# Fitting a minibinder to an RNA polymerase sigma factor

This site on a gammaproteobacterial RNA polymerase sigma factor mixes greasy helical surface with acidic and basic side chains. The chemical problem is to cover nonpolar atoms without stripping water from nearby charges and leaving them unpartnered. Nothing here is measured: structures and outcomes alike come from a structure prediction model.

Target sequence: MTTKIGFQQELPEEVVEQAKRGDMKAFEQIYRTYANACYSVALRICDQTTMAQDVMQESFVKVMRRIESFRGDGRFASWLKQIVIHETINRIRSNNRIHLVGEDELLKSESKDLFNQSWLDVCRDLDSFLSRLSTTARAVLLLHEVEGYSHREIANLFGKSESFSKITLFRAYAALKQLAEKQQERQNALK

Starting binder, 65 residues: SREEKLKKYRKALIEYYKENPDDDDGDSFNNAKEYIVKVEGADPSEVFYFLLFLRLSSRFSEFLR

In silico complex, binder last:
Amino acid sequence: MTTKIGFQQELPEEVVEQAKRGDMKAFEQIYRTYANACYSVALRICDQTTMAQDVMQESFVKVMRRIESFRGDGRFASWLKQIVIHETINRIRSNNRIHLVGEDELLKSESKDLFNQSWLDVCRDLDSFLSRLSTTARAVLLLHEVEGYSHREIANLFGKSESFSKITLFRAYAALKQLAEKQQERQNALK
Amino acid sequence: SREEKLKKYRKALIEYYKENPDDDDGDSFNNAKEYIVKVEGADPSEVFYFLLFLRLSSRFSEFLR
Repeated sequence: MTTKIGFQQELPEEVVEQAKRGDMKAFEQIYRTYANACYSVALRICDQTTMAQDVMQESFVKVMRRIESFRGDGRFASWLKQIVIHETINRIRSNNRIHLVGEDELLKSESKDLFNQSWLDVCRDLDSFLSRLSTTARAVLLLHEVEGYSHREIANLFGKSESFSKITLFRAYAALKQLAEKQQERQNALK
Repeated sequence: SREEKLKKYRKALIEYYKENPDDDDGDSFNNAKEYIVKVEGADPSEVFYFLLFLRLSSRFSEFLR
């Protein structure tokens, strides 16, 4: 199998160059190639379908405005992904101000889980555990562990300090560990 | 079967690191995921949580020390 998916898909360099010159068919090809990937990465980080849709739409508007500045010294997909991630974090920051966040909450109140012991249940449990994290803690965890962002890079995305990123990640690990330990205790008790 | 999937993913991950011993860049998670999805024809979501589980398990071990 040689088919690539998501951001691993490749575009011919001429498509990117045509889009730089304002070719709308080239831009449509860029959109059709990556729109689902953009939506998926935004949704993974923010866990909110409406926000992920808004991020995808705004990210492609920004691509149209900024594609002339893409130097071509790296993968276009990586450049696009950075735009999507930046827009996702901007929306998370905006949403936090609207919610009148009084303090950092690492766990959302009231979460409902179905627990099983199989490999597929491990995948479901992690999705549930991640959904119990605050949106900020979820974003910091996934940026660091999945996307490989440094604490400095995460701090810059959030307009915060490196200490913010380190502390948020530490507390996210602790919360996930506690949830995993509770899951194991439940499984042992149900034998 | 689910246990057979886990064994296949573990084997594919070991093969990935044998073929890519220097993969320590910031995209290594996604590179490993893409490899496993490709060679096993696997569901990307299952592979994502498999890899994330391994990463978190390692962090919990270091963290709990």

Each trial mutates the working design, meaning the best binder so far, and is compared with it. Target residues are labelled as such; all others are the binder's.

## The third helix and its surroundings

Trial 1. If we introduce tryptophan in place of Phe48 and isoleucine in place of Phe60, we see tighter predicted binding. Phe48 rests against target Arg44 and Val146; the larger indole keeps both and reaches target Leu130 and Leu142. Ile60 retains target Lys177 but gives up target Tyr173 and Leu176, while Leu56 picks up target Leu141. Fuller hydrophobic burial is a plausible explanation, though neither mutation is tested alone. Both carry forward.

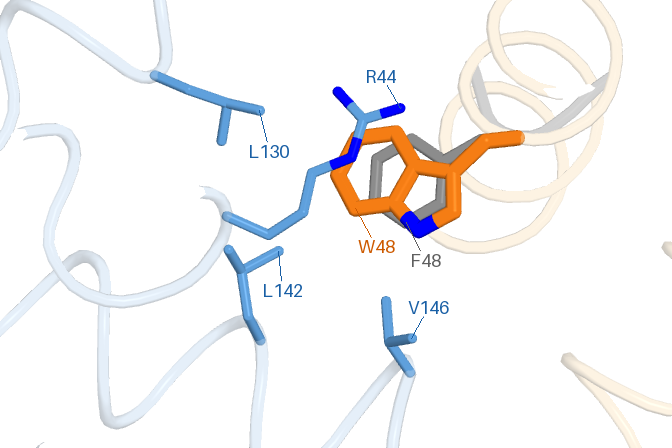
Tryptophan in place of Phe48, with the old side chain gray, the new one orange, and target Arg44, Leu130, Leu142 and Val146 blue. The close-ups each come from a single predicted structure, whose polar contacts are dashed; the text follows the consensus of the predictions, so the two can differ.

Trial 2. The binder with phenylalanine in place of Leu52, threonine in place of Phe53 and lysine in place of Arg59 is a far weaker predicted hit than the working design. Beforehand, Leu52 meets target Leu126, Phe53 covers target Val122, and Arg59 lies against target Tyr173 while forming a salt bridge with target Glu145. The variant cannot be placed reliably, so its contacts are unknown. Lysine preserves the charge, but all three positions change shape, which may spoil the fit.

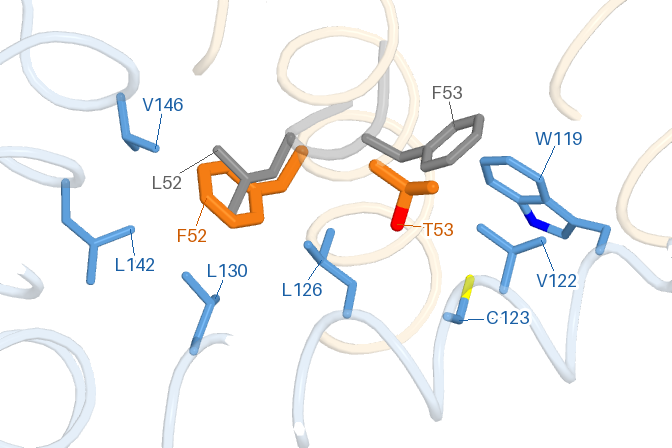
Phenylalanine in place of Leu52 and threonine in place of Phe53, with target Val122, Cys123, Leu126 and Leu142.

Trial 3. With isoleucine in place of Tyr9 and histidine in place of Arg55, the target is predicted to be bound far worse. No dependable complex emerges. Arg55 ordinarily donates a hydrogen bond to the backbone of target Glu145, which histidine may be too short to reach. Tyr9 has no persistent target contact, but could matter to the binder's fold.

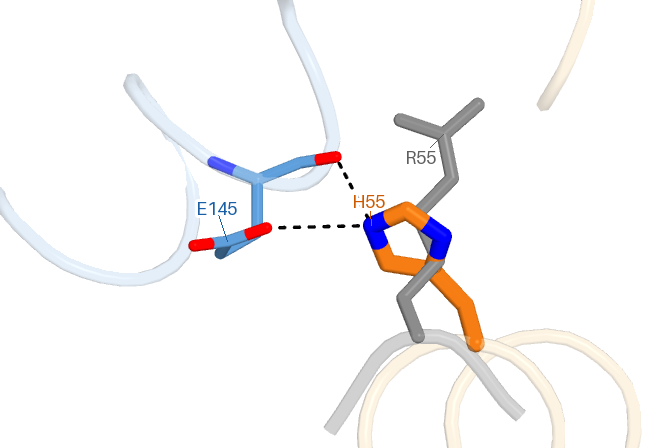
Histidine in place of Arg55, with target Glu145.

Trial 4. Here asparagine in place of Lys5, lysine in place of Asp27 and glutamine in place of Phe53 sharply lower predicted binding. Asp27, in a loop, sits near the like charge of target Glu147, but hydrogen-bonds to target Gln8 and pairs with target Lys81. Lys27 keeps none of these contacts. Gln53 leaves target Val122 and only grazes target Leu126, while position 5 has no lasting contact either way. Both the lost salt bridge and the lost aromatic cover may contribute.

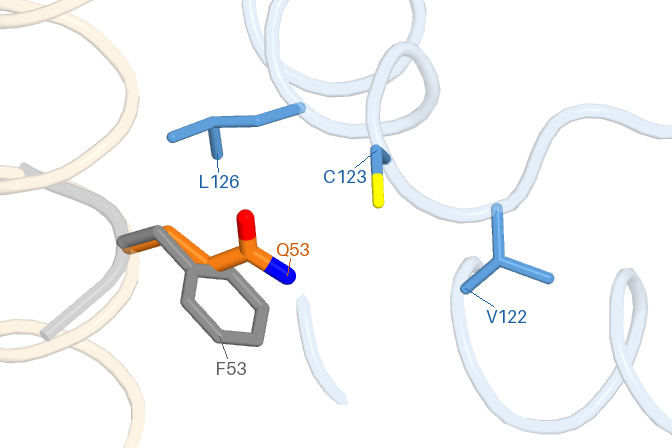
Glutamine in place of Phe53, with target Val122, Cys123 and Leu126.

Trial 5. Introducing leucine in place of Asn30 and tyrosine in place of Leu52 is expected to lower binding greatly. The binder's position becomes uncertain. Leucine cannot reproduce the hydrogen bond from Asn30 to target Glu147, and tyrosine may be too bulky or polar beside target Leu126.

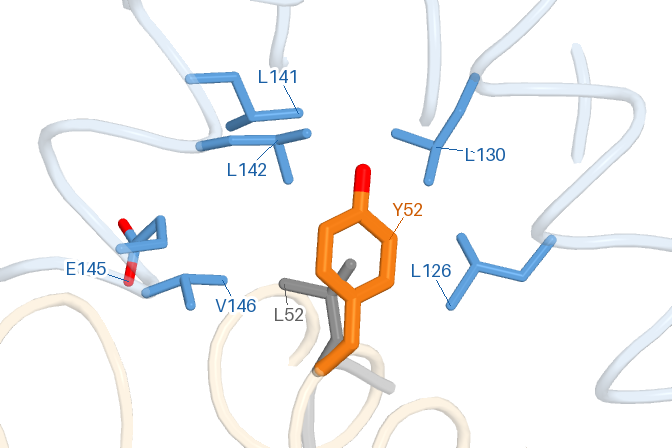
Tyrosine in place of Leu52, overlaid on the earlier design's pose, with target Leu126, Leu130, Leu141 and Leu142.

Trial 6. If we introduce arginine in place of Lys38 and tryptophan in place of Arg55, we see much looser modelled binding, without a trustworthy arrangement of the chains. The conservative swap at 38 removes no steady contact. Suspicion therefore falls on position 55, where a rigid indole probably cannot mimic arginine's bond to the backbone of target Glu145.

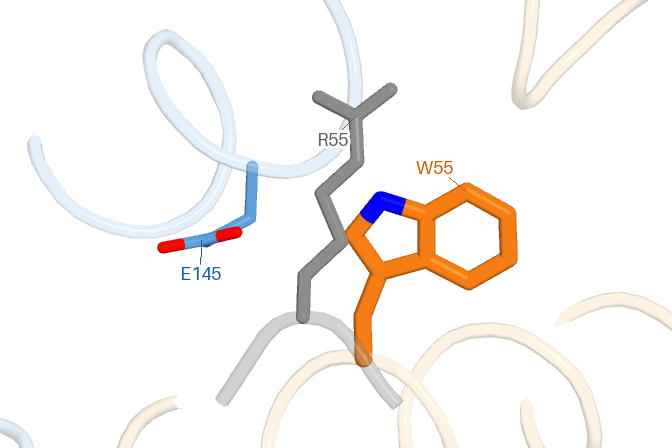
Tryptophan in place of Arg55, with target Glu145.

Trial 7. The binder with valine in place of Lys38, asparagine in place of Leu52 and tyrosine in place of Phe63 is a much weaker computed hit. It finds no convincing way to dock. In the working design, Lys38 has no regular target partner and Phe63 only brushes target Phe170, so a polar amide facing target Leu126 from position 52 seems the likeliest problem.

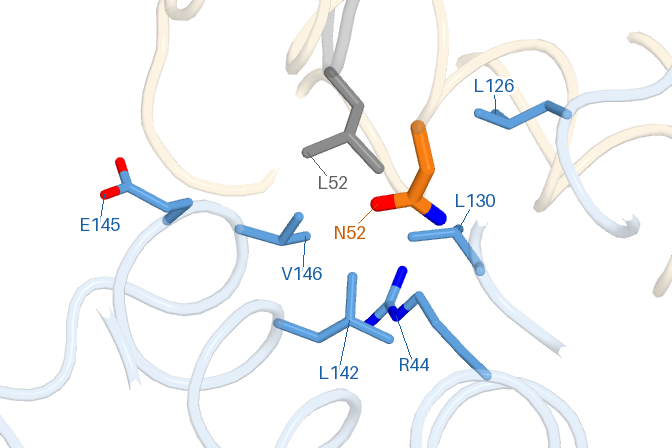
Asparagine in place of Leu52, with target Leu126, Leu130, Leu142 and Val146.

Trial 8. With histidine in place of Ser45 and aspartate in place of Leu64, the target is predicted to be bound about as well as before. His45 turns a glancing contact with target Arg44 into a hydrogen bond, while Asp64 loses leucine's contact with target Lys177 and forms no salt bridge. The effects may cancel, or both may be small. The working design remains that of trial 1.

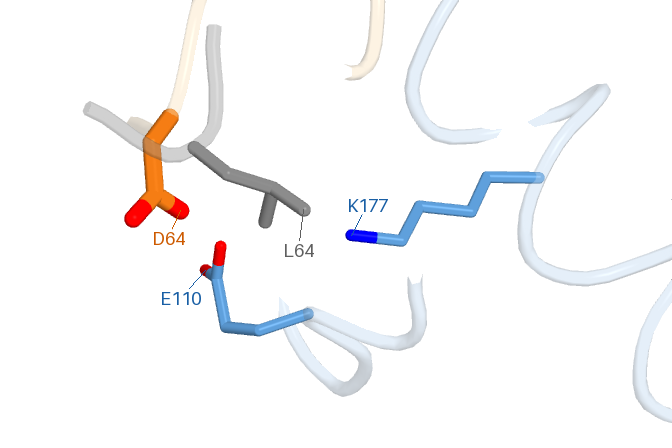
Aspartate in place of Leu64, with target Glu110 and Lys177.

## The second helix and the loop before it

Trial 9. Here proline in place of Gly26, histidine in place of Asn30 and glutamine in place of Lys33 raise predicted binding. His30 preserves the hydrogen bond to target Glu147 and adds packing against that residue and target Val146. Pro26 skims target Val146 through Gly148, Gln33 just reaches target Ile5, and Asp27 no longer sits close to target Glu147. Added packing, less repulsion and a stiffer loop could each help. All three mutations are kept.

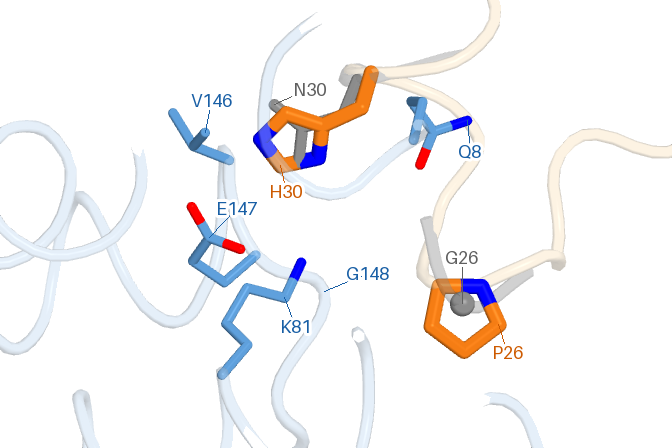
Histidine in place of Asn30 and proline in place of Gly26, with target Val146, Glu147 and Gly148.

Trial 10. Introducing glutamine in place of Glu34 and glutamate in place of Lys38 is expected to raise binding. Glu34 leans on target Lys4 and Gln8; Gln34 keeps the lysine contact and hydrogen-bonds to the backbone of target Thr3 and Ile5. An amide both donates and accepts hydrogen bonds, which probably suits this exposed loop. Position 38 trades a faint touch on target Thr3 for packing against target Thr2. Both mutations join the working design.

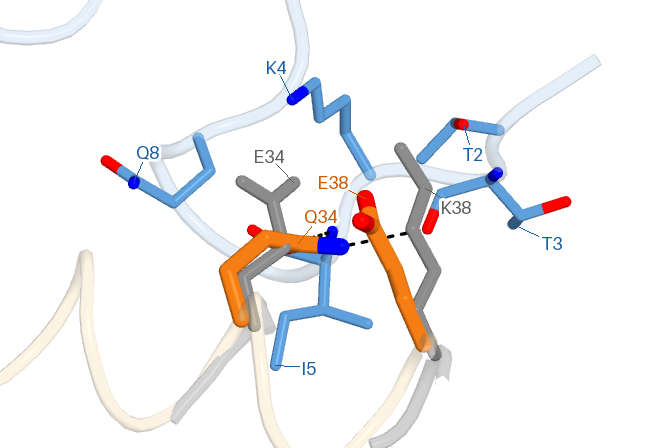
Glutamine in place of Glu34 and glutamate in place of Lys38, with target Thr2, Thr3, Lys4, Ile5 and Gln8.

## The helical face and the C-terminal tail

Trial 11. If we introduce glutamate in place of Trp48 and arginine in place of Leu52, we see far looser predicted binding, and the model cannot settle on a complex. The original pair covers target Leu126, Leu142 and Val146. Burying charges there is probably too costly, even with target Arg44 available to glutamate.

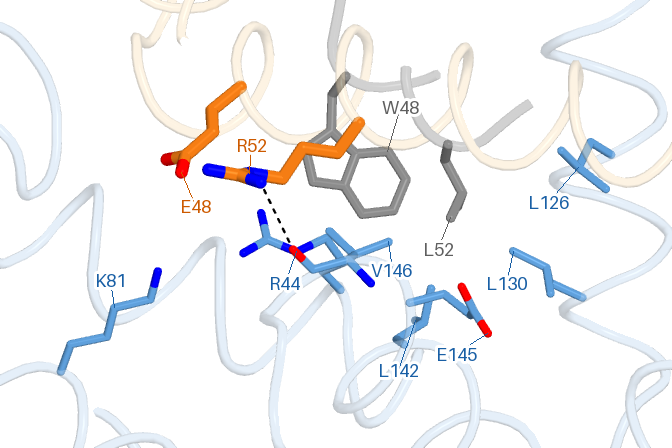
Arginine in place of Leu52 and glutamate in place of Trp48, with target Arg44, Leu126, Leu142 and Val146.

Trial 12. The binder with phenylalanine in place of Gln33 and valine in place of Leu64 is a weaker predicted hit. By now Leu64 nestles among target Phe170, Tyr173, Ala174 and Lys177, its backbone hydrogen-bonded to that lysine. The shorter valine keeps only a marginal lysine contact, which may explain the decline. Phe33 meets target Ile5 just as glutamine does. Elsewhere, target Gln8 gains contact with Gln34 but loses its bond to Asn31, the Asp27 salt bridge breaks, and His30 leaves target Val146.

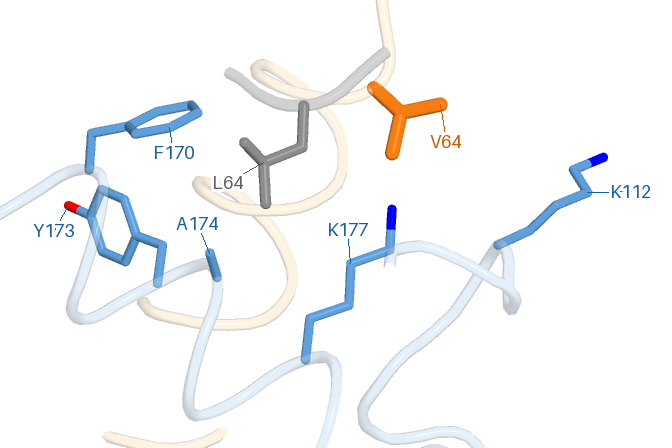
Valine in place of Leu64, with target Phe170, Tyr173, Ala174 and Lys177.

Trial 13. With phenylalanine in place of both Tyr9 and Arg55, and methionine in place of Arg59, the target is predicted to be bound far worse. None of the new side chains engages it consistently. Target Glu145 loses its backbone bond from Arg55 and its salt bridge with Arg59, suggesting that nonpolar bulk cannot replace these polar partners.

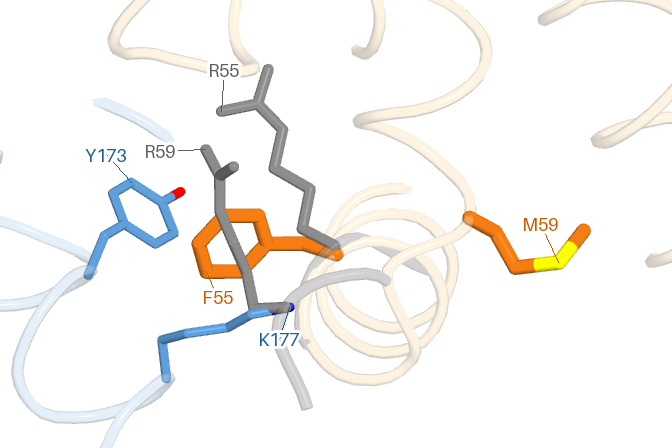
Methionine in place of Arg59 and phenylalanine in place of Arg55, with the old binder overlaid on the new pose beside target Tyr173 and Lys177.

Trial 14. Here aspartate in place of Gln34 and tyrosine in place of both Arg59 and Phe63 lower modelled binding. Asp34 touches target Gln8 but lacks glutamine's backbone bonds. Tyr59 keeps target Tyr173 and forfeits the salt bridge. Tyr63 moves from target Tyr173 to target Asp125, Phe129, Ala180, Gln183 and Gln184, and Arg2 gains target Leu120. These additions apparently cannot offset the losses, which include Leu56 leaving target Leu176 and Leu64 leaving target Lys177.

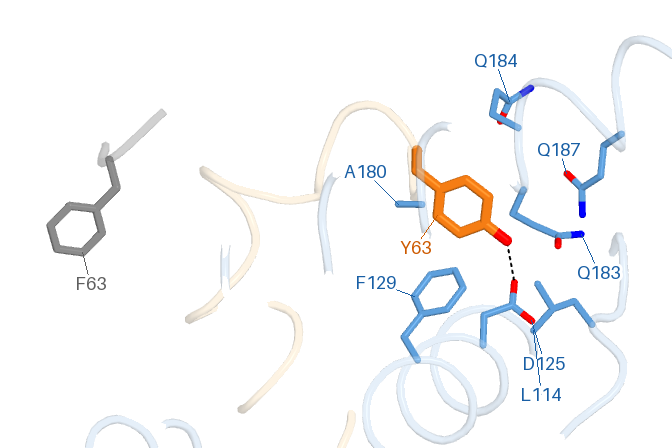
Tyrosine in place of Phe63, with the old binder overlaid on the new pose beside target Asp125, Phe129, Ala180, Gln183 and Gln184.

Trial 15. Introducing valine in place of Phe29 and glutamate in place of Ser45 is expected to lower binding severely. Glu45 makes a salt bridge with target Arg44, to which Ser45 now hydrogen-bonds, and Val29 still touches target Val146. However, His30 and Trp48 both lose that valine, and Tyr49 loses target Leu126. Although Leu52 gains target Leu142 and Arg55 settles against target Glu145, the rearranged face probably fits less well. Either mutation could be responsible.

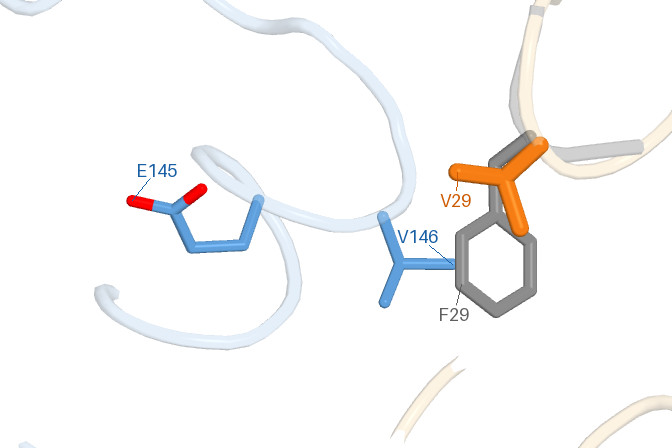
Valine in place of Phe29, with target Glu145 and Val146.

## The whole interface

The best design is that of trial 10, which also carries the mutations of trials 1 and 9. Its predicted binding is far better than the starting binder's, and its interface is modelled with confidence.

Final sequence: SREEKLKKYRKALIEYYKENPDDDDPDSFHNAQQYIVEVEGADPSEVWYFLLFLRLSSRISEFLR

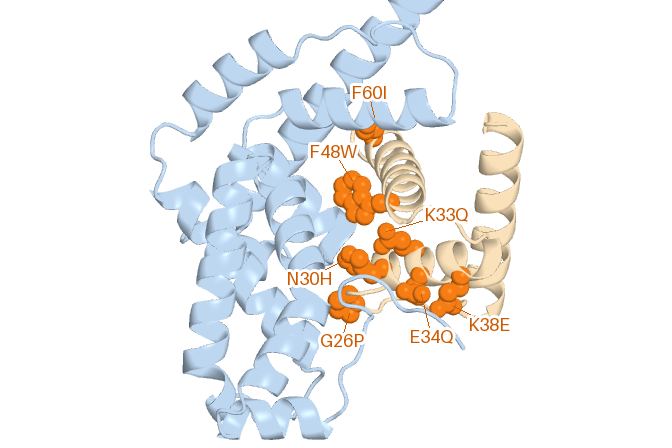
The final complex, with the target pale blue, the binder pale orange and side chains that differ from the start as orange spheres.

The predictions favor a hydrophobic third helix: tryptophan at 48, leucine at 52 and phenylalanine at 53, over target Val122, Leu126, Leu142 and Val146. Tyr49 and Leu56 extend this face but are never varied. Ile60 and Leu64 cover the region around target Lys177.

Around that core, they favor arginines at 55 and 59 for target Glu145, aspartate at 27 for target Lys81, Phe29 and His30 beside target Val146 and Glu147, and an amide at 34 for the target's N-terminal backbone.

Because mutations always come in groups, each preference is an inference. The predictions argue against putting charged or polar side chains into the hydrophobic patch, enlarging Leu52 to an aromatic, or replacing either of those arginines.